The starting design was a nanobody (VHH) of 123 residues, posed against a glycoside hydrolase family 95-like protein from Paenibacillus chitinolyticus; the sequence used may be one domain of it. Everything here, structures and outcomes alike, was computed, and no binding was measured in any assay.

Target sequence: MLLQSQEGMLDLLPALPSAWPSGRVKGLRARGGYEADLEWERGLLTAGRVAASAAGTLRIGYKLPFTACLDGKKAAGKSGFSEPCGLYVTDIEHEAHAVVEIRL

Starting binder sequence: QVQLVESGGGLVQAGGSLRLSCTASGRIDNNFTLAWFRQAPGKERDRVSAIFLAGGLTWYHDSVKGRFTISRDNAKNTVYLQMNSLKPEDTAVYYCAAIKIDLWAGAKNKVYWGQGTQVTVSS

Co-folded model of the target and the binder:
Amino acid sequence: MLLQSQEGMLDLLPALPSAWPSGRVKGLRARGGYEADLEWERGLLTAGRVAASAAGTLRIGYKLPFTACLDGKKAAGKSGFSEPCGLYVTDIEHEAHAVVEIRL
Amino acid sequence: QVQLVESGGGLVQAGGSLRLSCTASGRIDNNFTLAWFRQAPGKERDRVSAIFLAGGLTWYHDSVKGRFTISRDNAKNTVYLQMNSLKPEDTAVYYCAAIKIDLWAGAKNKVYWGQGTQVTVSS
């Protein structure tokens, strides 16, 4: 399955911290069959997990460097800074029902 | 489209209680945050409380923690704000908001506002 540029990138911590500096959400859905659990404190992500229902390539972005771990042990994606996005970014190829964990 | 109707405002003496209700019509799914804001005369609209529907976590502004409680009745598509130990400083128009969260970069959260309900706390 090919990553489509039109689908864009998941931003692990969108505008939620500007209104609510700490919080957590579970089961937040995104297009493409993704579901995210996010925790943050003082405007910074403390835990992140993205579940995929279908196979694909997921682009993930965040304002600080991070590592994405696929299904525990299979692969890690180290983020790199993307000037056009203004975020640290990585692409993760995954199977259906994969889980991507974010390590900071 | 989402429409929001607030009710339950009124005049109350300091130390008293009020319960605000906000009923939503239209589609509200798990990607919404339901929130209360307030705007006092001469001031900008400010956050009061929120409930994140994904996971059910609640948030409170420090000025209302311990006095206000946000809750939801999914069957009635209604969110409540229980306001106890009211102070004159709580006097404001209270607005309900429904905020649809989109995680894809470049997307804007879509915000729906109610018309507001007046709360007046006399000393």

Binder residues are numbered by position along the chain, not by an antibody numbering scheme.

In the starting pose, all three CDRs met the target, mostly along its strand from Gly23 to Ala30 and around Trp20. In CDR1, the binder's Asn31 lay against the target's Leu28 and Arg29 and hydrogen-bonded through its side chain to the backbone of Arg29, while Thr33 sat against Trp20. In CDR2, Ala50, Phe52 and Trp59 gathered around Trp20, Leu57 lay over Gly23 and Arg24, and Ala54 and Gly55 paired backbone to backbone with Lys26. From the framework, Arg47 reached Ala19. In CDR3, Ile99 touched Trp20, and Ile101 sat against Leu16 and Leu28. Leu103 paired through its backbone with Asp11 and filled a space between Pro14, Leu28 and Ala30. Trp104 covered a broad patch from Glu7 to Leu10 and on to Ala30, Arg31 and Tyr34, and Ala105 paired through its backbone with Met9.

Each variant below was compared with the parent, meaning the best design up to that point.

## Phe52Leu

This swap was in CDR2. In the parent, the binder's Phe52 lay against the target's Trp20, Val25 and Trp40, a greasy, largely aromatic patch.

Phe52Leu was likely an improvement on the predicted ranking, and it became the new parent. Leu52 kept Trp20 and Val25, gave up Trp40 and picked up Leu16. Nearby, the binder's Leu57 now reached Trp20 and Trp40, though Arg47 lost its contacts with Ala19. A plausible reason is that the smaller, still nonpolar side chain suited this patch while leaving room for Leu57.

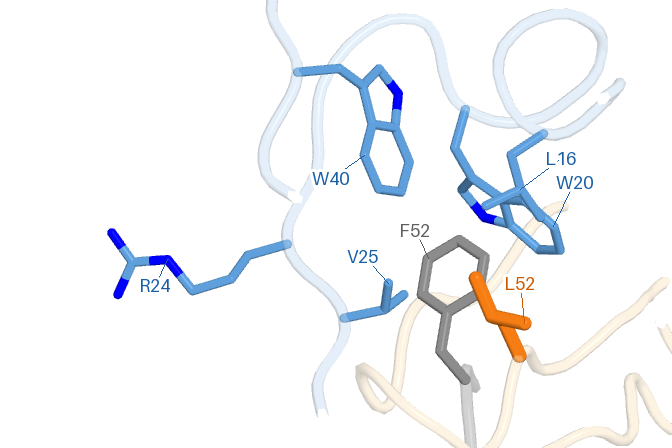
Phe52Leu in close-up, with the old side chain in gray, the new one in orange, and the target's Leu16, Trp20, Arg24, Val25 and Trp40 in blue. Each close-up shows one of several predicted models, with close polar atoms joined by dashes; the text follows the consensus of the predictions, so the two can differ.

## Thr33Ile

Position 33 is in CDR1, facing the target's Trp20. After the previous swap, the parent's Thr33 only grazed that ring.

Predicted affinity for the target after Thr33Ile: improved. The swap was carried forward. Ile33 now rested firmly against Trp20. The likely reason is polarity: a larger, fully nonpolar side chain offers an aromatic ring more than a small one carrying a hydroxyl.

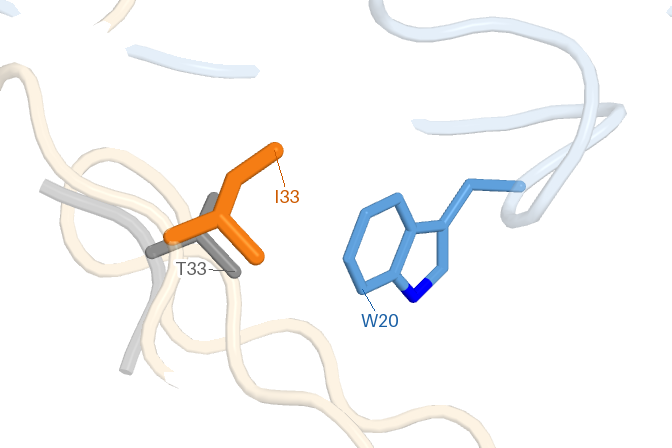
Thr33Ile in close-up, with the target's Trp20.

## Ala105Arg

The binder's Ala105, in CDR3, paired with the target's Met9 backbone to backbone and touched its side chain. Its own methyl group reached little else.

Once Ala105Arg was made, the predicted interaction with the target was strengthened, and the swap joined the parent. The backbone pairing with Met9 survived. The long arginine side chain also reached Asp11, Cys85 and Leu87, and hydrogen-bonded to the backbone of Cys85. The gain probably came from this added reach, with the positive charge near acidic Asp11 as a possible extra.

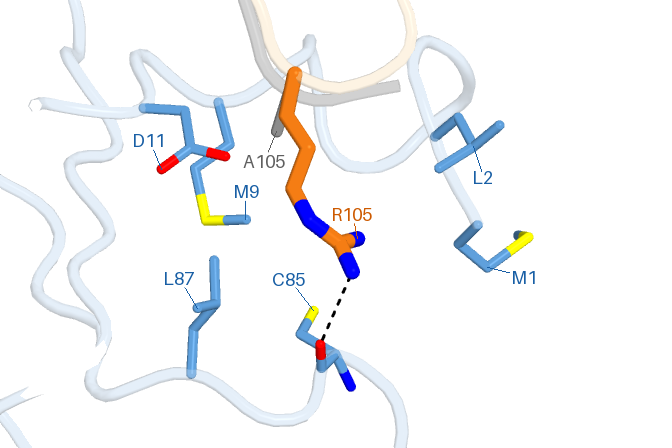
Ala105Arg in close-up, with the target's Met1, Leu2, Met9, Asp11, Cys85 and Leu87.

## Lys110Ile

Lys110 sits late in CDR3, away from the interface. It had no steady contact with the target in the parent.

Curator note: with Lys110Ile in place, the binder plausibly bound the target about the same. The parent stayed as it was. Ile110 had no steady contact either, and the one change nearby was that Arg105 no longer lay against Cys85. A residue this far from the target would be expected to matter little to the interface.

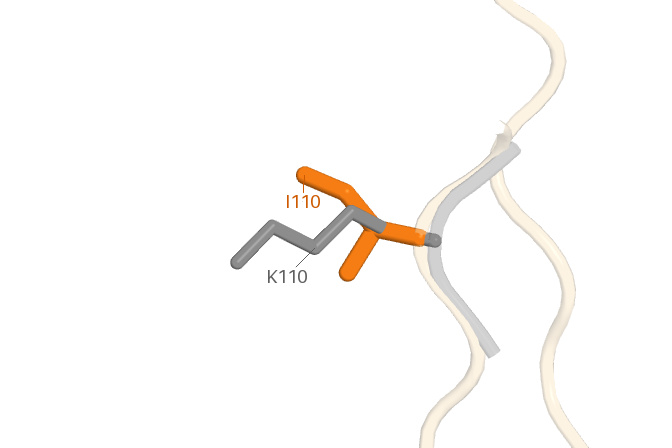
Lys110Ile in close-up, with no target residue near enough to be drawn.

## Ala54Asp

The binder's Ala54, in CDR2, faced the target strand. Its small side chain touched Val25 and Leu28, and its backbone paired with that of Lys26.

When Ala54Asp was modeled, the complex with the target was strongly destabilized, and the swap was dropped. Asp54 made only slight contact with Arg24, Val25 and Lys26, and the backbone pairing was gone. Leu52 also lost Trp20, and Leu57 lost Trp40. The likely reason is that a charged group sat poorly where a small nonpolar one had met Val25 and Leu28; the positive charges of Arg24 and Lys26 did not appear to make up for it.

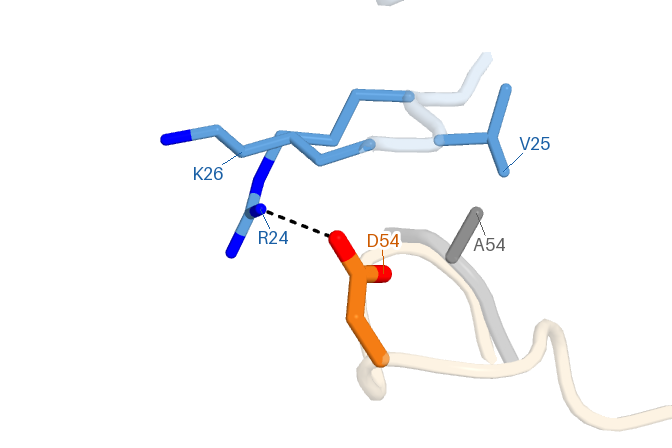
Ala54Asp in close-up, the old binder laid onto the new pose, with the target's Arg24, Val25 and Lys26.

## Leu57Pro

In the parent, the binder's Leu57, in CDR2, rested against both Trp20 and Trp40 of the target.

Leu57Pro was likely a setback, so the parent kept its leucine. Pro57 held on to Trp20 but lost Trp40. The neighboring Ala54 also lost its backbone pairing with Lys26 and its contact with Leu28. Proline is smaller than leucine and stiffens the backbone, which may account for both the lost packing and the disturbed loop.

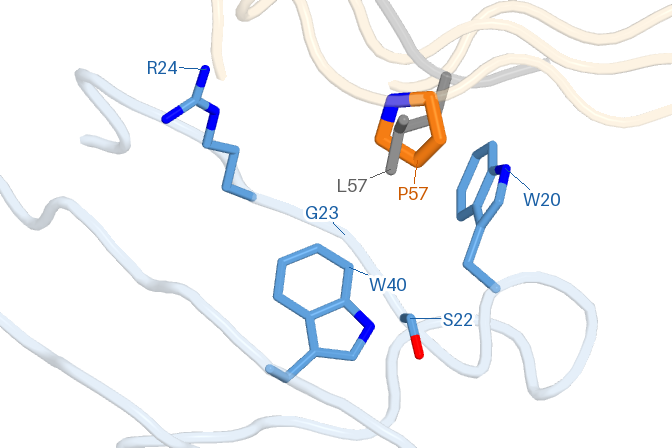
Leu57Pro in close-up, with the target's Trp20, Ser22, Gly23, Arg24 and Trp40.

## Ala54Thr

This variant returned to position 54, where the parent's alanine still touched Val25 and Leu28 and paired through its backbone with Lys26.

Predicted affinity for the target after Ala54Thr: reduced. The alanine stayed. Thr54 kept Val25 and hydrogen-bonded through its side chain to the backbone of Lys26, but the backbone-to-backbone pairing and the contact with Leu28 were lost. Elsewhere, the binder's Asp102 formed a salt bridge with Arg31, which evidently did not compensate. The bulkier, more polar side chain probably fitted less well against the strand than a bare methyl group.

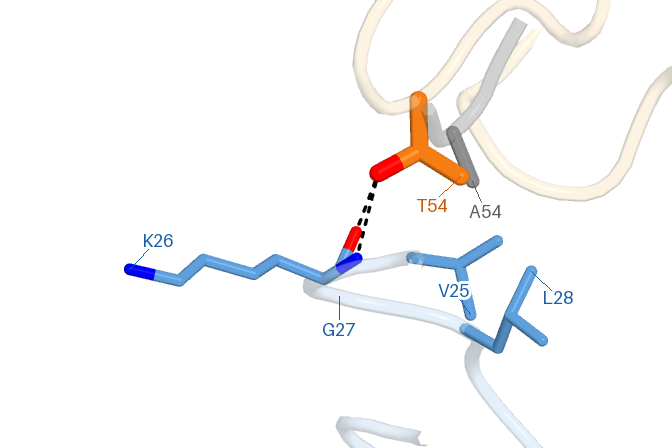
Ala54Thr in close-up, with the target's Val25, Lys26, Gly27 and Leu28.

## Gly55Arg

Gly55 comes next in CDR2. With no side chain, it passed close to the target's Arg24 and Val25 and touched them only lightly.

Once Gly55Arg was made, the predicted interaction with the target was badly undermined, and the swap was not kept. Arg55 did gain contacts, lying against Arg24 and hydrogen-bonding to its backbone, and the binder's Arg105 formed a salt bridge with Asp11. Against that, Ala54 lost its backbone pairing with Lys26 and its contact with Leu28. The likely problem was a large side chain where there had been none, perhaps made worse by two positive charges side by side.

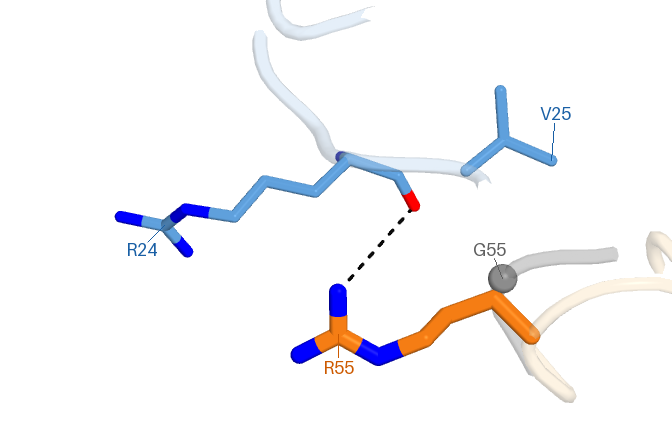
Gly55Arg in close-up, with the target's Arg24 and Val25.

## Ile51Phe/Val111Thr

Two swaps were made together. The binder's Ile51, in CDR2, lay at the edge of the contact with Trp20, touching it only slightly. Val111, late in CDR3, had no steady contact with the target.

Curator note: with Ile51Phe/Val111Thr in place, the binder plausibly bound the target better. Both swaps were carried forward. The contacts do not explain why: Phe51 touched Trp20 as lightly as isoleucine had, and Thr111 still met nothing on the target. Nor can the gain be assigned to either swap, since they were not tried apart.

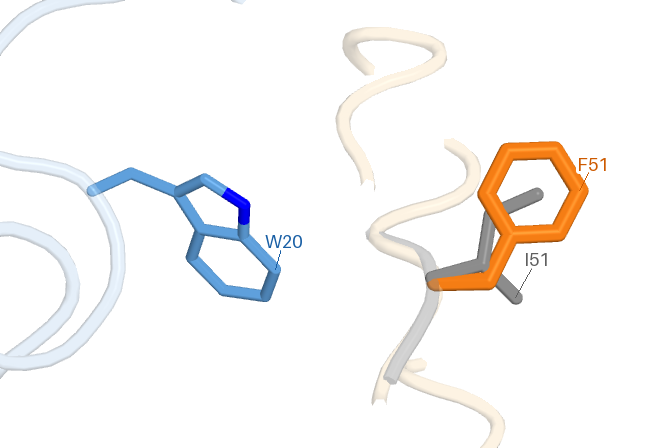
Ile51Phe in close-up, with the target's Trp20.

## Asn31Ser/Thr58Pro

Another pair followed. The binder's Asn31, in CDR1, lay against the target's Leu28 and Arg29, with its side chain hydrogen-bonded to the backbone of Arg29. Thr58, in CDR2, hydrogen-bonded to Trp20 through its own backbone.

When Asn31Ser/Thr58Pro was modeled, the complex with the target was strongly destabilized, and the parent was left unchanged. Ser31 touched Leu28 and Arg29 only faintly and lost the hydrogen bond, whereas Pro58 kept its backbone bond to Trp20. Leu57 also lost Trp40, and Trp104 lost Ala30. Serine's shorter side chain probably could not span the distance asparagine had, but proline's share of the damage cannot be separated out.

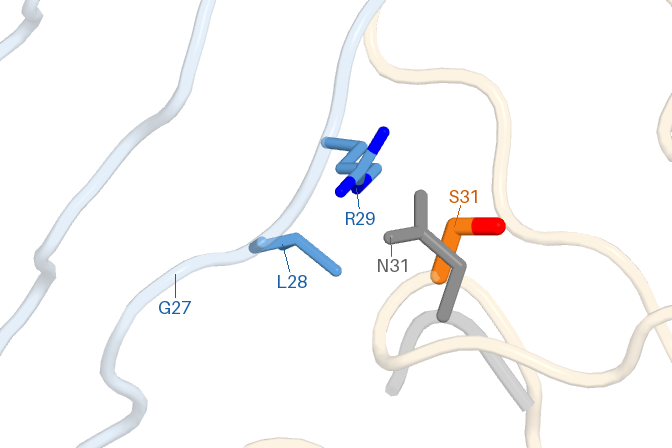
Asn31Ser in close-up, with the target's Gly27, Leu28 and Arg29.

## Asp102Glu

The binder's Asp102, in CDR3, came near the target's Arg31 but made only slight contact.

Asp102Glu was likely a wash, and the parent kept its aspartate. Glu102 shifted its faint contact from Arg31 to Pro14, and Leu103 gained a contact with Leu10. The swap kept the negative charge and added a little length, at a position that had contributed little to begin with.

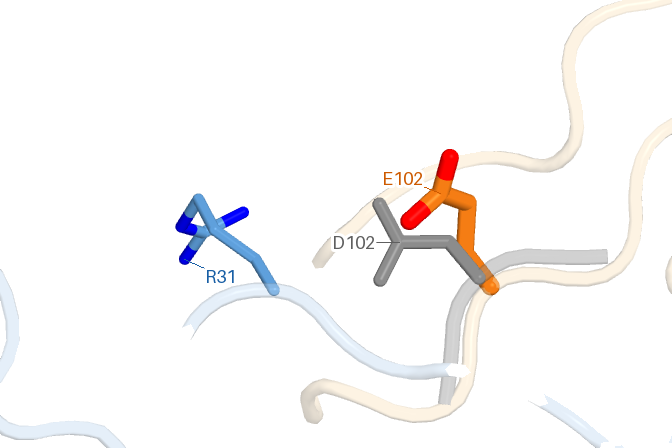
Asp102Glu in close-up, with the target's Arg31.

## Thr58Asn

Position 58 was now changed on its own. The parent's Thr58 met the target through the hydrogen bond from its backbone to Trp20.

Predicted affinity for the target after Thr58Asn: about unchanged. The threonine stayed. Asn58 kept the same backbone bond, and Leu103 again picked up Leu10. Because the contact here belongs to the backbone, exchanging one polar side chain for another would be expected to cost little.

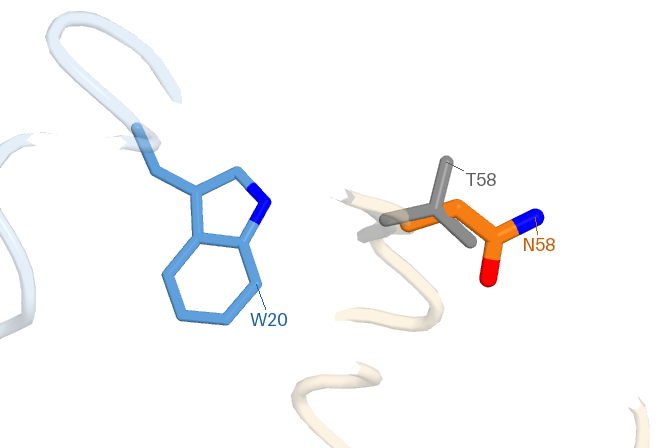
Thr58Asn in close-up, with the target's Trp20.

## Gly55Leu

This variant put a nonpolar side chain at position 55, where the parent's glycine ran close to the target's Arg24 and Val25.

Once Gly55Leu was made, the predicted interaction with the target was severely undermined, and the glycine was retained. The model could not place the binder with any confidence, so there are no new contacts to interpret. Leucine carries no charge, so the likeliest difficulty is simply bulk, as with arginine at the same position.

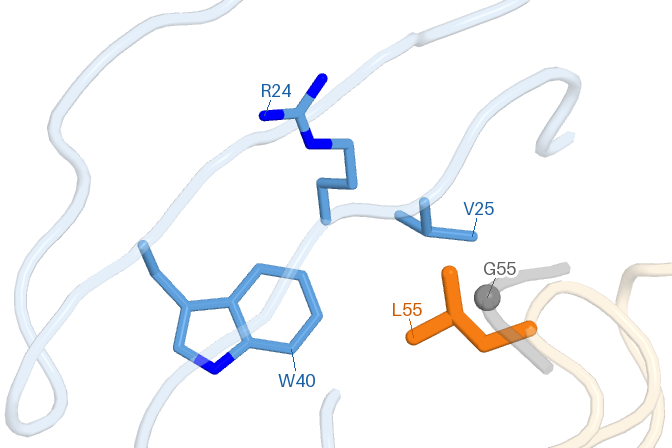
Gly55Leu in close-up, with the target's Arg24, Val25 and Trp40.

## Trp104Asn

In the parent, the binder's Trp104, in CDR3, spread over the target's Gly8, Met9, Leu10, Ala30, Arg31, Tyr34 and Leu58. Its side chain also hydrogen-bonded to the backbone of Arg31.

Curator note: with Trp104Asn in place, the binder plausibly bound the target worse. The tryptophan stayed. Asn104 kept the hydrogen bond and the contact with Arg31 but lost the rest of the patch. The hydrogen bond alone was evidently not enough; the broad aromatic surface probably did much of the work.

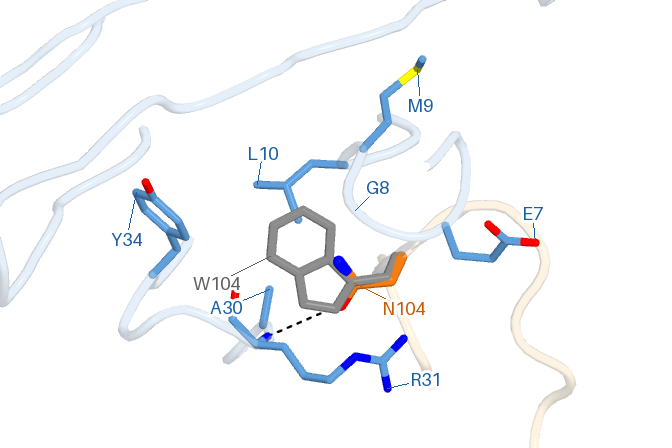
Trp104Asn in close-up, with the target's Glu7, Gly8, Met9, Leu10, Ala30, Arg31 and Tyr34.

## Leu103Gly

The binder's Leu103, in CDR3, paired backbone to backbone with Asp11, while its side chain sat among the target's Pro14, Leu28 and Ala30.

When Leu103Gly was modeled, the complex with the target was strongly destabilized, and the swap was rejected. Gly103 kept the pairing with Asp11 but had no side chain to reach the other three residues. The loss of that nonpolar contact is the likely reason, although glycine's added flexibility may have contributed.

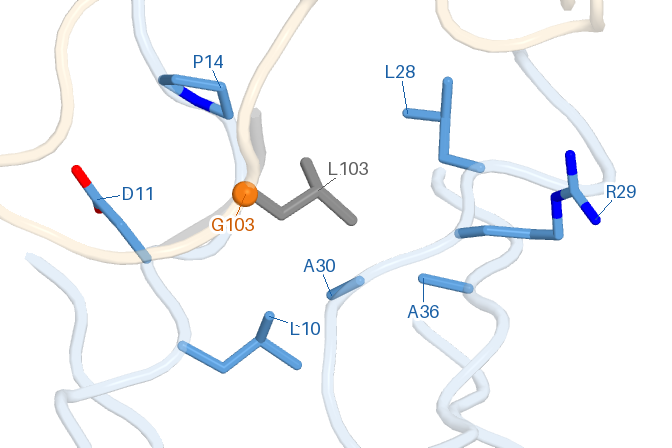
Leu103Gly in close-up, with the target's Leu10, Asp11, Pro14, Leu28, Arg29, Ala30 and Ala36.

## Thr58Ser/Leu103Phe

Two positions already met were changed together. Thr58 held Trp20 through its backbone, and Leu103 filled the space between Pro14, Leu28 and Ala30 while pairing with Asp11.

Thr58Ser/Leu103Phe was likely a setback, and neither swap was kept. Ser58 preserved the backbone bond. Phe103 kept the pairing with Asp11 and touched Leu10, Leu28, Arg29, Ala30 and Ala36, but lost Pro14. Elsewhere, Asn30 lost its side-chain hydrogen bond to the backbone of Lys26, and Leu57 lost Trp40. The larger ring may have pushed its surroundings out of place, though the serine cannot be ruled out as a contributor.

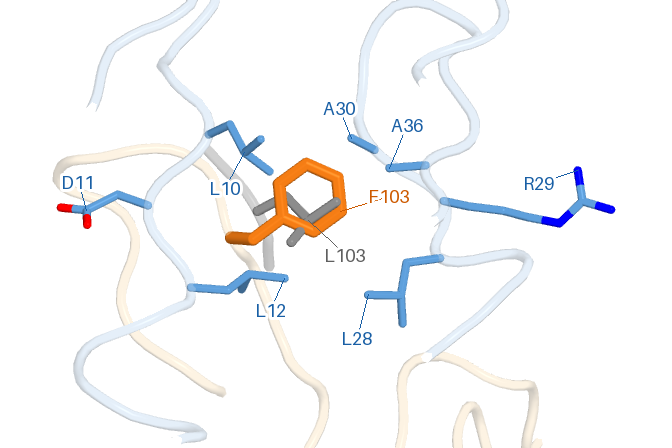
Leu103Phe in close-up, with the target's Leu10, Asp11, Leu12, Leu28, Arg29, Ala30 and Ala36.

## The final design

The best design overall was the parent left standing after the last variant. It carried Phe52Leu, Thr33Ile, Ala105Arg and Ile51Phe/Val111Thr, and was predicted to bind far better than the starting design. Its modeled interface was confident, but whether it truly binds is unknown.

Final binder sequence: QVQLVESGGGLVQAGGSLRLSCTASGRIDNNFILAWFRQAPGKERDRVSAFLLAGGLTWYHDSVKGRFTISRDNAKNTVYLQMNSLKPEDTAVYYCAAIKIDLWRGAKNKTYWGQGTQVTVSS

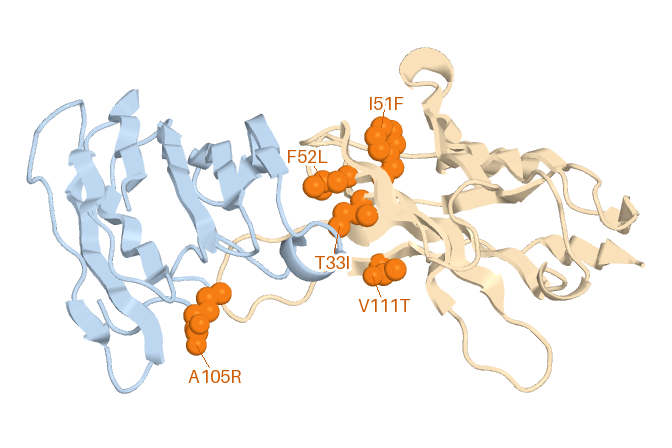
The whole final complex, with the target in pale blue, the binder in pale orange, and the side chains that differ from the start as orange spheres.

## What this target wants from a binder

The predictions favor a nonpolar surface around the target's Trp20: isoleucine at binder position 33, leucine at 52 and leucine at 57, where proline was predicted to do worse. Phenylalanine at 51 arrived together with threonine at 111, so its own value remains open.

Along the target strand, the predictions favor a close approach by the CDR2 backbone. Position 54 did best with small, nonpolar alanine; threonine lowered the ranking and aspartate lowered it much more. Position 55 did best as glycine, since both a charged and a nonpolar large side chain fared far worse. Asparagine at 31 looks worth keeping for its hydrogen bond to Arg29, though its loss was tested only alongside another swap.

In CDR3, position 103 wanted a nonpolar side chain that fills the space by Pro14, Leu28 and Ala30. Leucine did this, glycine fell far short, and phenylalanine fared worse in a paired variant. Position 104 favored a broad aromatic side chain, and 105 a long, positively charged one that can reach Cys85.

Positions 102 and 110 tolerated the single swaps tried there. So did 58 with asparagine, where the backbone makes the contact. What the predictions warn against most is bulk at 55, charge at 54 and an empty space at 103.